# Editing a minibinder against a Bacteroidota endonuclease

The target is an endonuclease from Bacteroidota, or possibly one domain of it: MLNSQKGFHSYYIYILTNKYRSTFYIGVTNNLKLRLQKHKENIETKANTFAAKYNIEFLVYYEKFIWIHEAIAREKELKKWRRDKKIELIKESNPTFEFLDF

The starting binder has 76 residues: DVQIDFSKIPEENRADVVRVIRDALGENPNEGEYEVSFDVYDETDAGDRMDAVEAALEAAGYDLRDFEYILTENDQ

Structure prediction before any mutation:
């Protein structure tokens, strides 16, 4: 079995919002910087995507994982939460709900 | 999936909101106490289905500002 990927990859769950912090997008990626660029490009080109439709471009939360299955499991857990619990999670690390740089 | 939060809608109207969304989707969403959710194929499908849901909610007389949305989707 090839072992090219032990500990060298990063996987992220991340949460984006619009400027009013009213609509959210939760995703998983192996390249958060590139993914944020893609979200921004989709908004600029008015792509027919949910994030572009609601101008969801600002990062407010992320968690890093070494293994993809951990990130997927976490994302599935978050999917089940009510909106107010998702907001509580964001506020634990980002209490002022600032738009984060990555 | 897409989650639509309607906790700002008066309790007496929530059943009607769910009915309007269900009819616009053409399928039964998963129902929670203050939200509904439904699976989507991809982000484009999510946008298309939200266009239908929003049009139906407006036609029924609801203010879209009373609804909040969350899309949860794995990135490729």
């Amino acid at each position: 079995m090839l072992n090219s990927q032990k500990g060298f990859h990063s996987y992220y769950i991340y949460i984006l919002t619009n400027k009013y912090r009213s609509t959210f997008y939760i995703g998983v990626t192996n390249n958060l910087k590139l993914r944020l660029q893609k979200h921004k490009e989709n908004i600029e080109t008015k792509a027919n995507t949910f994030a572009a439709k609601y101008n969801i471009e600002f990062l407010v939360y992320y968690e890093k994982f070494i293994w993809i299955h951990e990130a997927i499991a976490r994302e599935k857990e978050l999917k089940k939460w009510r909106r107010d619990k998702k907001i509580e999670l964001i506020k634990e690390s980002n209490p002022t709900f600032e738009f984060l740089d990555f | 999936d897409v989650q639509i939060d309607f906790s700002k809608i008066p309790e007496e109207n929530r059943a009607d909101v769910v009915r309007v969304i269900r009819d616009a989707l053409g399928e039964n969403p998963n129902e929670g106490e203050y939200e509904v959710s439904f699976d989507v194929y991809d982000e484009t499908d999510a946008g298309d289905r939200m266009d239908a849901v929003e049009a139906a909610l407006e036609a029924a007389g609801y203010d879209l500002r009373d609804f909040e949305y969350i899309l949860t989707e794995n990135d490729q």

The site includes a target strand running through Phe24, Tyr25 and Ile26. It also takes in a stretch from Asn48 to Tyr54 and a largely positive patch around Lys79, Arg82 and Arg83. All structures and outcomes here are a model's predictions, untested by experiment.

Each round edits the best design so far, called the template, and is compared with it. Edited residues always belong to the binder.

## Round 1: Tyr34→Arg + Glu54→Asp

The model cannot place the starting binder reliably, so neither residue has a clear partner. What comes of a positive charge in a loop and a shorter acid in helix 2?

Prediction: The variant is less likely to bind, by the model. Its placement is still uncertain, leaving no contacts to explain the drop.

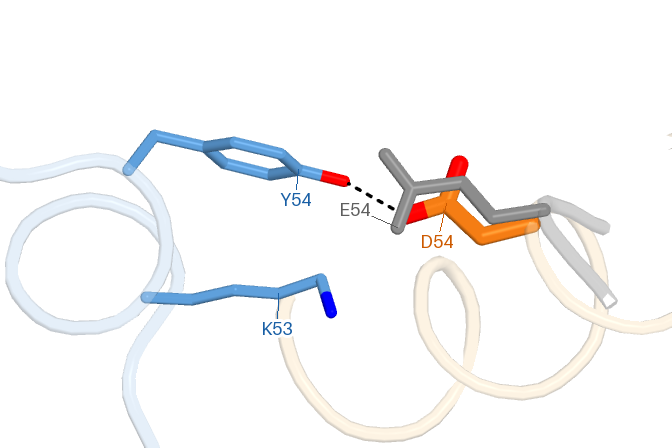
Glu54→Asp, with the old side chain in gray, the new one in orange, and target Lys53 and Tyr54 in blue. Only one of the repeated predictions is pictured each time, with dashes for its possible hydrogen bonds; a bond that most other predictions lack is treated as absent in the text.

## Round 2: Glu68→Trp

Glu68 sits in strand 3, with no dependable contacts. Does a large aromatic ring suit this position?

Prediction: Binding is about as likely as before, and the template stays. Trp68 lies against target Ser22 and Arg83, but brings no clear advantage.

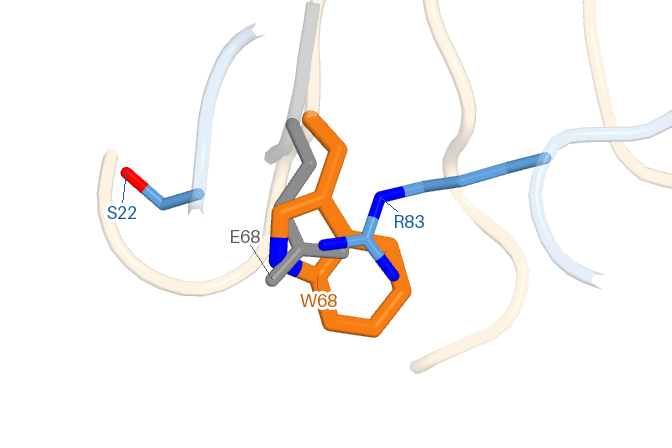
Glu68→Trp beside target Ser22 and Arg83.

## Round 3: Glu43→Leu

Glu43, in helix 2, also has no defined partner. What if it becomes hydrophobic?

Prediction: The model rates this binder less likely to bind. It again finds no settled position, so the structure offers no reason.

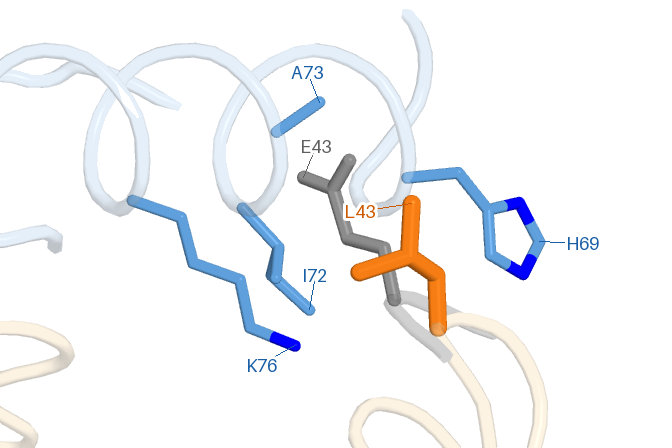
Glu43→Leu, with the old binder laid onto the new pose near target His69, Ile72 and Lys76.

## Round 4: Asp51→Asn + Leu71→Tyr

Neither Asp51 in helix 2 nor Leu71 in strand 3 has reliable contacts. How does the binder fare with a neutral amide at one and an aromatic ring at the other?

Prediction: It is far more likely to bind, by the model, and becomes the template.

The binder now has a definite position. Tyr71 forms backbone hydrogen bonds with target Phe24 and Ile26, as neighboring strands do in a sheet, and rests against target Tyr25 and Phe50. Asn51 hydrogen-bonds to target Lys53. Aromatic packing plausibly steadies the strand pairing, although this round cannot separate the two edits.

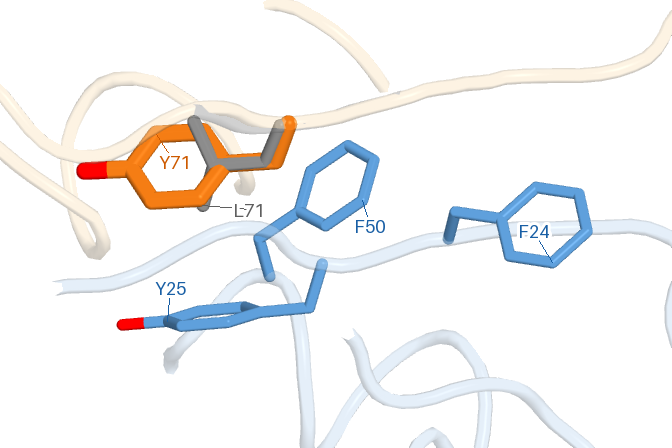
Leu71→Tyr among target Phe24, Tyr25 and Phe50.

## Round 5: Glu33→Asn + Gln76→Tyr

Loop residue Glu33 has no lasting target contact, and the terminal Gln76 only grazes target Ile72. What do an amide in the loop and a ring at the tail do?

Prediction: Together they make binding less likely in the model. Tyr76 leans on target Ile72 and hydrogen-bonds to target Glu75, while binder Asp75 loses its salt bridge to target Lys76. The tail may be rearranging unfavorably, but either edit could be responsible.

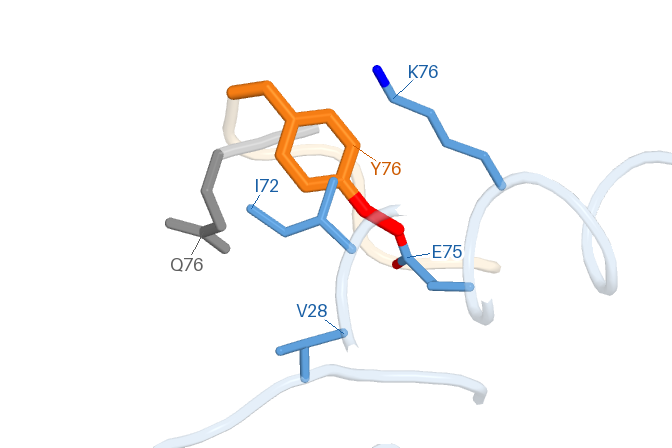
Gln76→Tyr near target Ile72, Glu75 and Lys76.

## Round 6: Thr44→Tyr

Thr44, in helix 2, hydrogen-bonds to the backbone of target Asn48. Can a larger hydroxyl-bearing side chain do that job?

Prediction: By the model, the variant is much less likely to bind, and its placement becomes unreliable. Tyrosine holds its hydroxyl much farther out, so it probably misses the bond and crowds the target's loop.

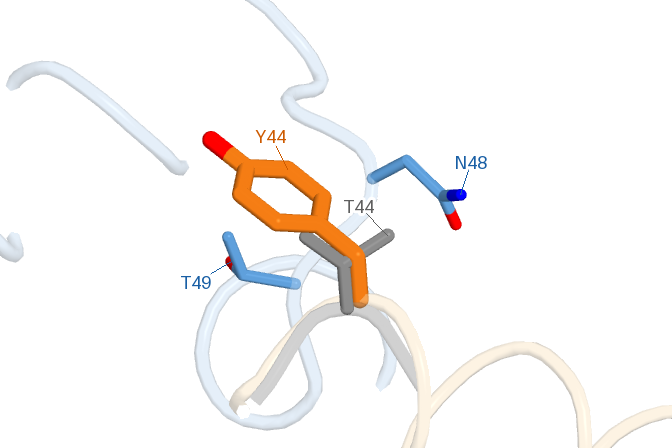
Thr44→Tyr laid onto the template's pose, beside target Asn48 and Thr49.

## Round 7: Asp5→Glu + Gln76→Met

Asp5, in strand 1, rests against target Arg83, while Gln76 brushes target Ile72. How do a longer acid and a greasier tail compare?

Prediction: The pair leaves the binder less likely to bind. Glu5 still meets target Arg83, and Met76 just reaches target Ile68. Binder Gln3 gains a hydrogen bond to target Lys86, but binder Asp75 now sits near target Glu75. Repulsion between those acids may contribute to the drop.

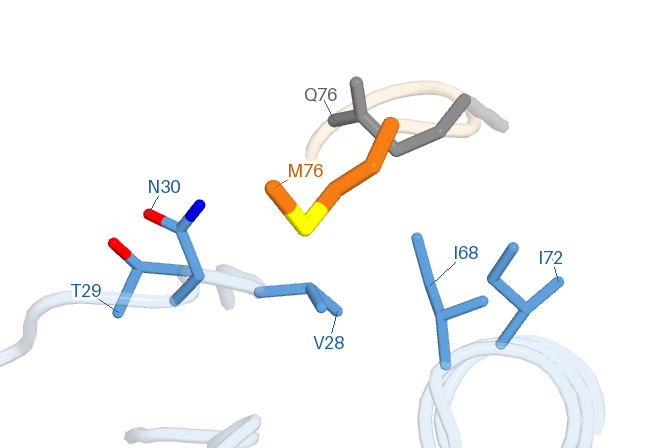
Gln76→Met near target Val28, Ile68 and Ile72.

## Round 8: Glu35→Gln + Gly47→Gln

Glu35, in strand 2, lightly contacts target Arg82. Gly47, in helix 2, skims target Phe50 and Lys53. What happens with glutamine at both?

Prediction: Binding becomes far less likely, and the model no longer settles on a pose. A long side chain at 47 may not fit so close to the target, though removing a negative charge near target Arg82 could also matter.

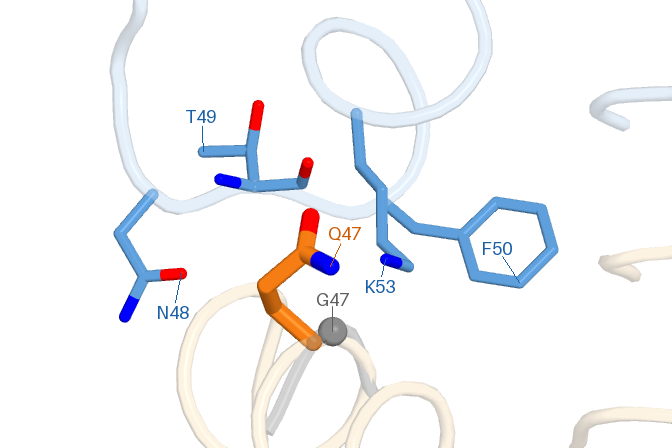
Gly47→Gln laid onto the template's pose, near target Asn48, Thr49, Phe50 and Lys53.

## Round 9: Glu54→Leu + Glu73→Lys

Glu54 forms a salt bridge with target Lys53 and both touches and hydrogen-bonds to target Tyr54. Glu73, in the loop after strand 3, bridges to target Arg35 and contacts the target strand from Tyr25 to Val28, partly through hydrogen bonds. It also lies near a like charge, target Glu75. What follows from replacing both binder acids?

Prediction: The model finds this design much less likely to bind and cannot position it reliably. Neither replacement can keep its salt bridge, and Lys73 may repel target Arg35. The share of each edit is unknown.

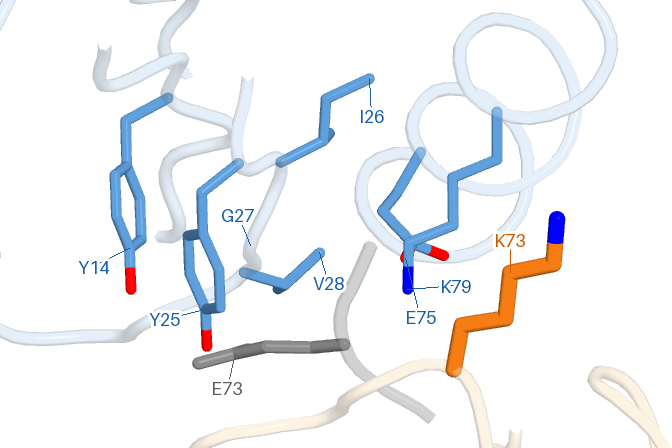
Glu73→Lys with target Tyr25, Ile26, Val28, Glu75 and Lys79.

## Round 10: Asp1→Met

Asp1 opens strand 1 and lies against target Lys79. Does a flexible, uncharged side chain suit that neighbor?

Prediction: The edited binder is more likely to bind, by the model, and Met1 joins the template. It contacts the same lysine, perhaps fitting its hydrocarbon stem better. Binder Asp75 loses its salt bridge to target Lys76 here too, which suggests that bridge is dispensable.

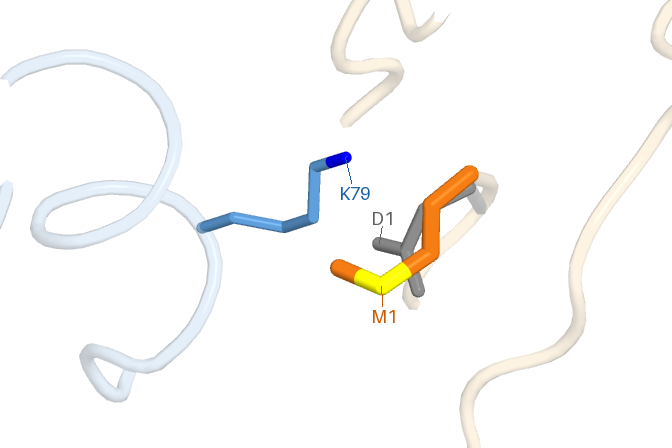
Asp1→Met beside target Lys79.

## Round 11: Thr72→Ser

Thr72, in strand 3, nestles among target Ile26, Glu75 and Lys79. What does removing its methyl group do?

Prediction: It makes the design far less likely to bind. Of those partners, Ser72 keeps only Lys79. Binder Glu73 is no longer close to target Glu75, but any relief seems too small to compensate. Threonine probably fills space here, and its branched shape also favors a strand.

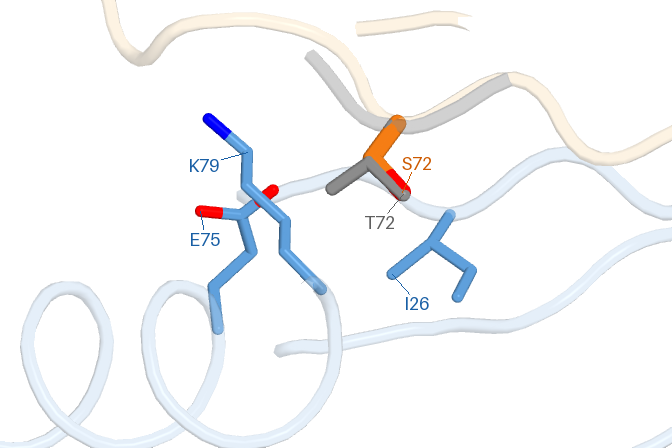
Thr72→Ser among target Ile26, Glu75 and Lys79.

## Round 12: Tyr71→Asp + Glu73→Lys

Tyr71 pairs with the target strand and meets target Tyr25 and Phe50. Glu73 bonds to the same strand and to target Arg35. How does the site respond to an acid at 71 and a base at 73?

Prediction: Modelled binding is much less likely, with no dependable pose. Losing both the aromatic packing and the salt bridge is a plausible cause, though their effects are not separated.

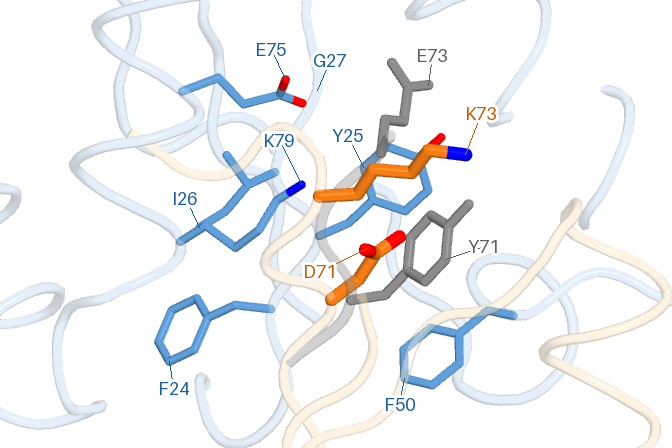
Tyr71→Asp + Glu73→Lys laid onto the template's pose, near target Tyr25, Ile26, Phe50 and Glu75.

## Round 13: Gly47→Ala + Asn51→Asp

Gly47 makes only glancing contact with target Phe50 and Lys53, and Asn51 hydrogen-bonds to that lysine. What if 47 gains a methyl group and 51 returns to aspartate?

Prediction: This version is more likely to bind, by the model, and both edits enter the template.

Ala47 tucks against target Asn48 and Thr49, and Asp51 forms a salt bridge with target Lys53, while binder Glu43 loses a hydrogen bond to target Tyr25. Snugger packing, alanine's preference for helices and the charge pair could all contribute. The return to Asp51 also hints that Tyr71 drove the gain in round 4.

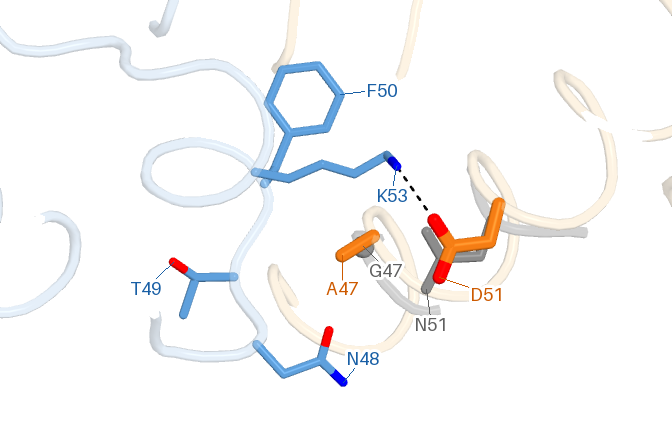
Gly47→Ala + Asn51→Asp facing target Asn48, Thr49, Phe50 and Lys53.

## Round 14: Asp48→Ala + Tyr71→Phe

Binder Asp48, in helix 2, hydrogen-bonds to target Asn48, and Tyr71 lies against target Tyr25 and Phe50. What is the effect of removing both polar groups?

Prediction: The model judges binding less likely. Phe71 keeps the tyrosine's backbone bonds and packing, but Ala48 has no steady partner, and binder Ala47 loses touch with target Asn48. That points toward position 48, without excluding a role for the tyrosine hydroxyl.

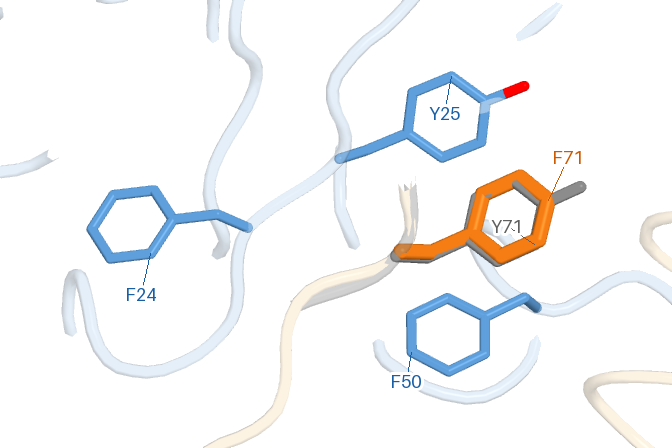
Tyr71→Phe among target Phe24, Tyr25 and Phe50.

## Round 15: Glu43→Val

In this template, Glu43 fits against target Tyr25, Thr49 and Phe50 and hydrogen-bonds to the backbone of target Phe50 and Ala51. Does a compact hydrophobic residue suit this partly aromatic spot?

Prediction: With valine, the binder is far less likely to bind, and its position becomes uncertain. Glutamate probably caps the start of a target helix by accepting hydrogen bonds from its backbone, which valine's side chain cannot do.

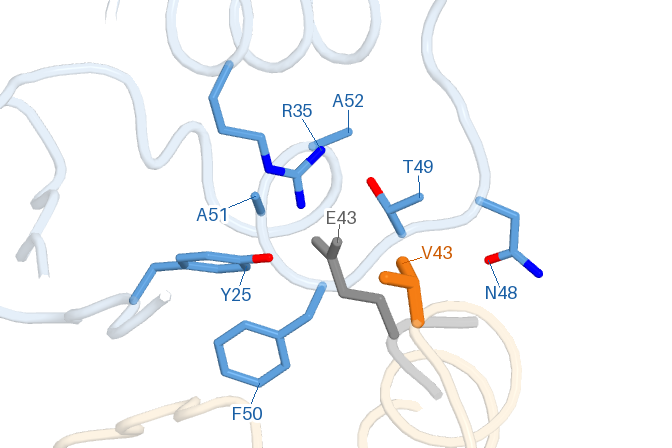
Glu43→Val laid onto the template's pose, near target Tyr25, Thr49, Phe50 and Ala51.

## Round 16: Glu43→Leu + Glu68→Tyr

Glu43 holds the target backbone at Phe50 and Ala51, while Glu68 lies against target Arg83 in a salt bridge. How do leucine and tyrosine perform in their places?

Prediction: Binding is much less likely, by the model, and no clear pose emerges. Leucine alone was unfavorable in round 3, so the missing hydrogen bonds at 43 are the likelier cause, although Tyr68 may contribute.

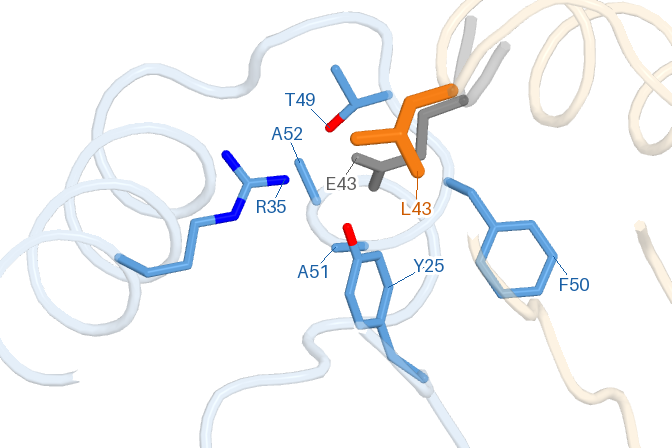
Glu43→Leu near target Tyr25, Thr49, Phe50 and Ala51.

## Round 17: Glu73→Phe

Glu73 hydrogen-bonds to target Tyr25 and the backbone of target Ile26 and Val28, and pairs with target Arg35. Can an aromatic ring take its place?

Prediction: This single edit makes the design far less likely to bind, and the model loses track of where it sits. Neither phenylalanine nor the lysine tried earlier can replace a carboxylate's bonds, which suggests that this site needs an acid.

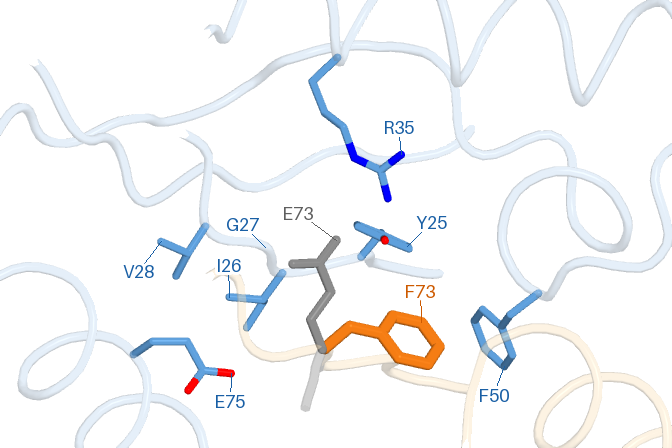
Glu73→Phe laid onto the template's pose, near target Tyr25, Val28 and Arg35.

## Round 18: Glu43→Asn

Glu43 combines packing around target Tyr25 and Phe50 with hydrogen bonds to the target backbone. What about a shorter, neutral residue that is still polar?

Prediction: The model rates the variant much less likely to bind. Asn43 still touches target Thr49, keeps the bonds to target Phe50 and adds one to target Tyr25. However, it loses the bond to target Ala51 and the packing against both rings. Polarity alone seems insufficient without glutamate's reach or charge.

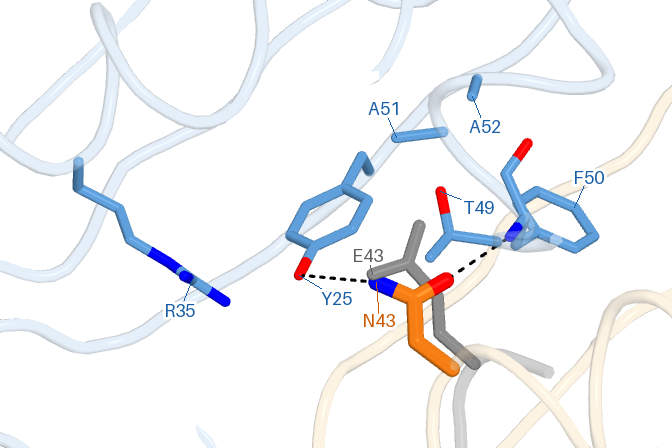
Glu43→Asn beside target Tyr25, Thr49, Phe50 and Ala51.

## Round 19: Glu68→Gly

Glu68 rests on target Arg83 and forms a salt bridge with it. What happens with no side chain at all?

Prediction: The binder is more likely to bind, by the model, and Gly68 is carried forward. It makes only faint contact with target Ser22 and Arg83, so the contacts do not explain the gain. Added backbone freedom near the paired strand is one possibility.

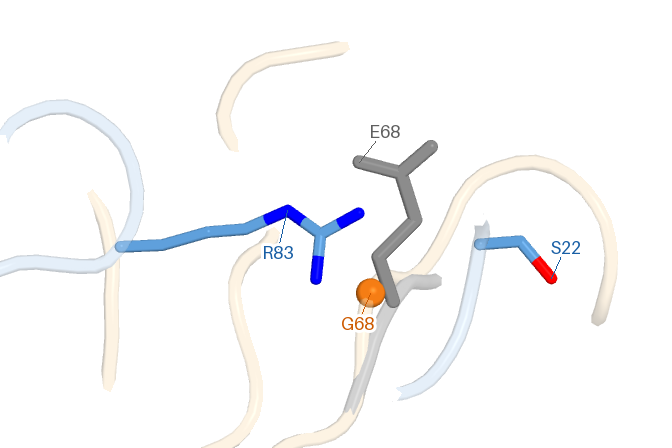
Glu68→Gly beside target Ser22 and Arg83.

## The resulting design

The best design overall comes from round 19: MVQIDFSKIPEENRADVVRVIRDALGENPNEGEYEVSFDVYDETDAADRMDAVEAALEAAGYDLRDFGYIYTENDQ

It differs from the start by Asp1→Met + Gly47→Ala + Glu68→Gly + Leu71→Tyr. By the model, it is far more likely to bind than the starting binder, and its interface is predicted with confidence.

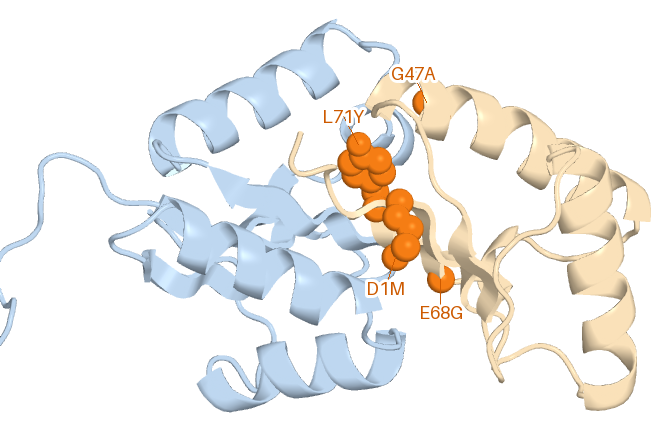
The final complex, with the target in pale blue, the binder in pale orange, and side chains that differ from the start as orange spheres.

## What this target wants from a binder

The predictions favor a binder that pairs its backbone with target Phe24 and Ile26, here through Tyr69, Tyr71 and Glu73. Along that binder segment, they favor an aromatic ring at 71 against target Tyr25 and Phe50, threonine at 72 against target Ile26, and glutamate at 73 reaching target Arg35.

On the binder's helix 2, they favor glutamate at 43 to hold the target backbone, compact threonine at 44 and small alanine at 47. Acids at 48, 51 and 54 appear to suit target Asn48, Lys53 and Tyr54, though those positions were only edited alongside others. At the binder's margins, methionine at 1 and glycine at 68 are preferred to acids, even beside positive target residues.

The predictions argue against bulk at binder position 44 and probably 47, trimming Thr72, hydrophobic or shorter replacements for Glu43, and an aromatic or positive residue at 73.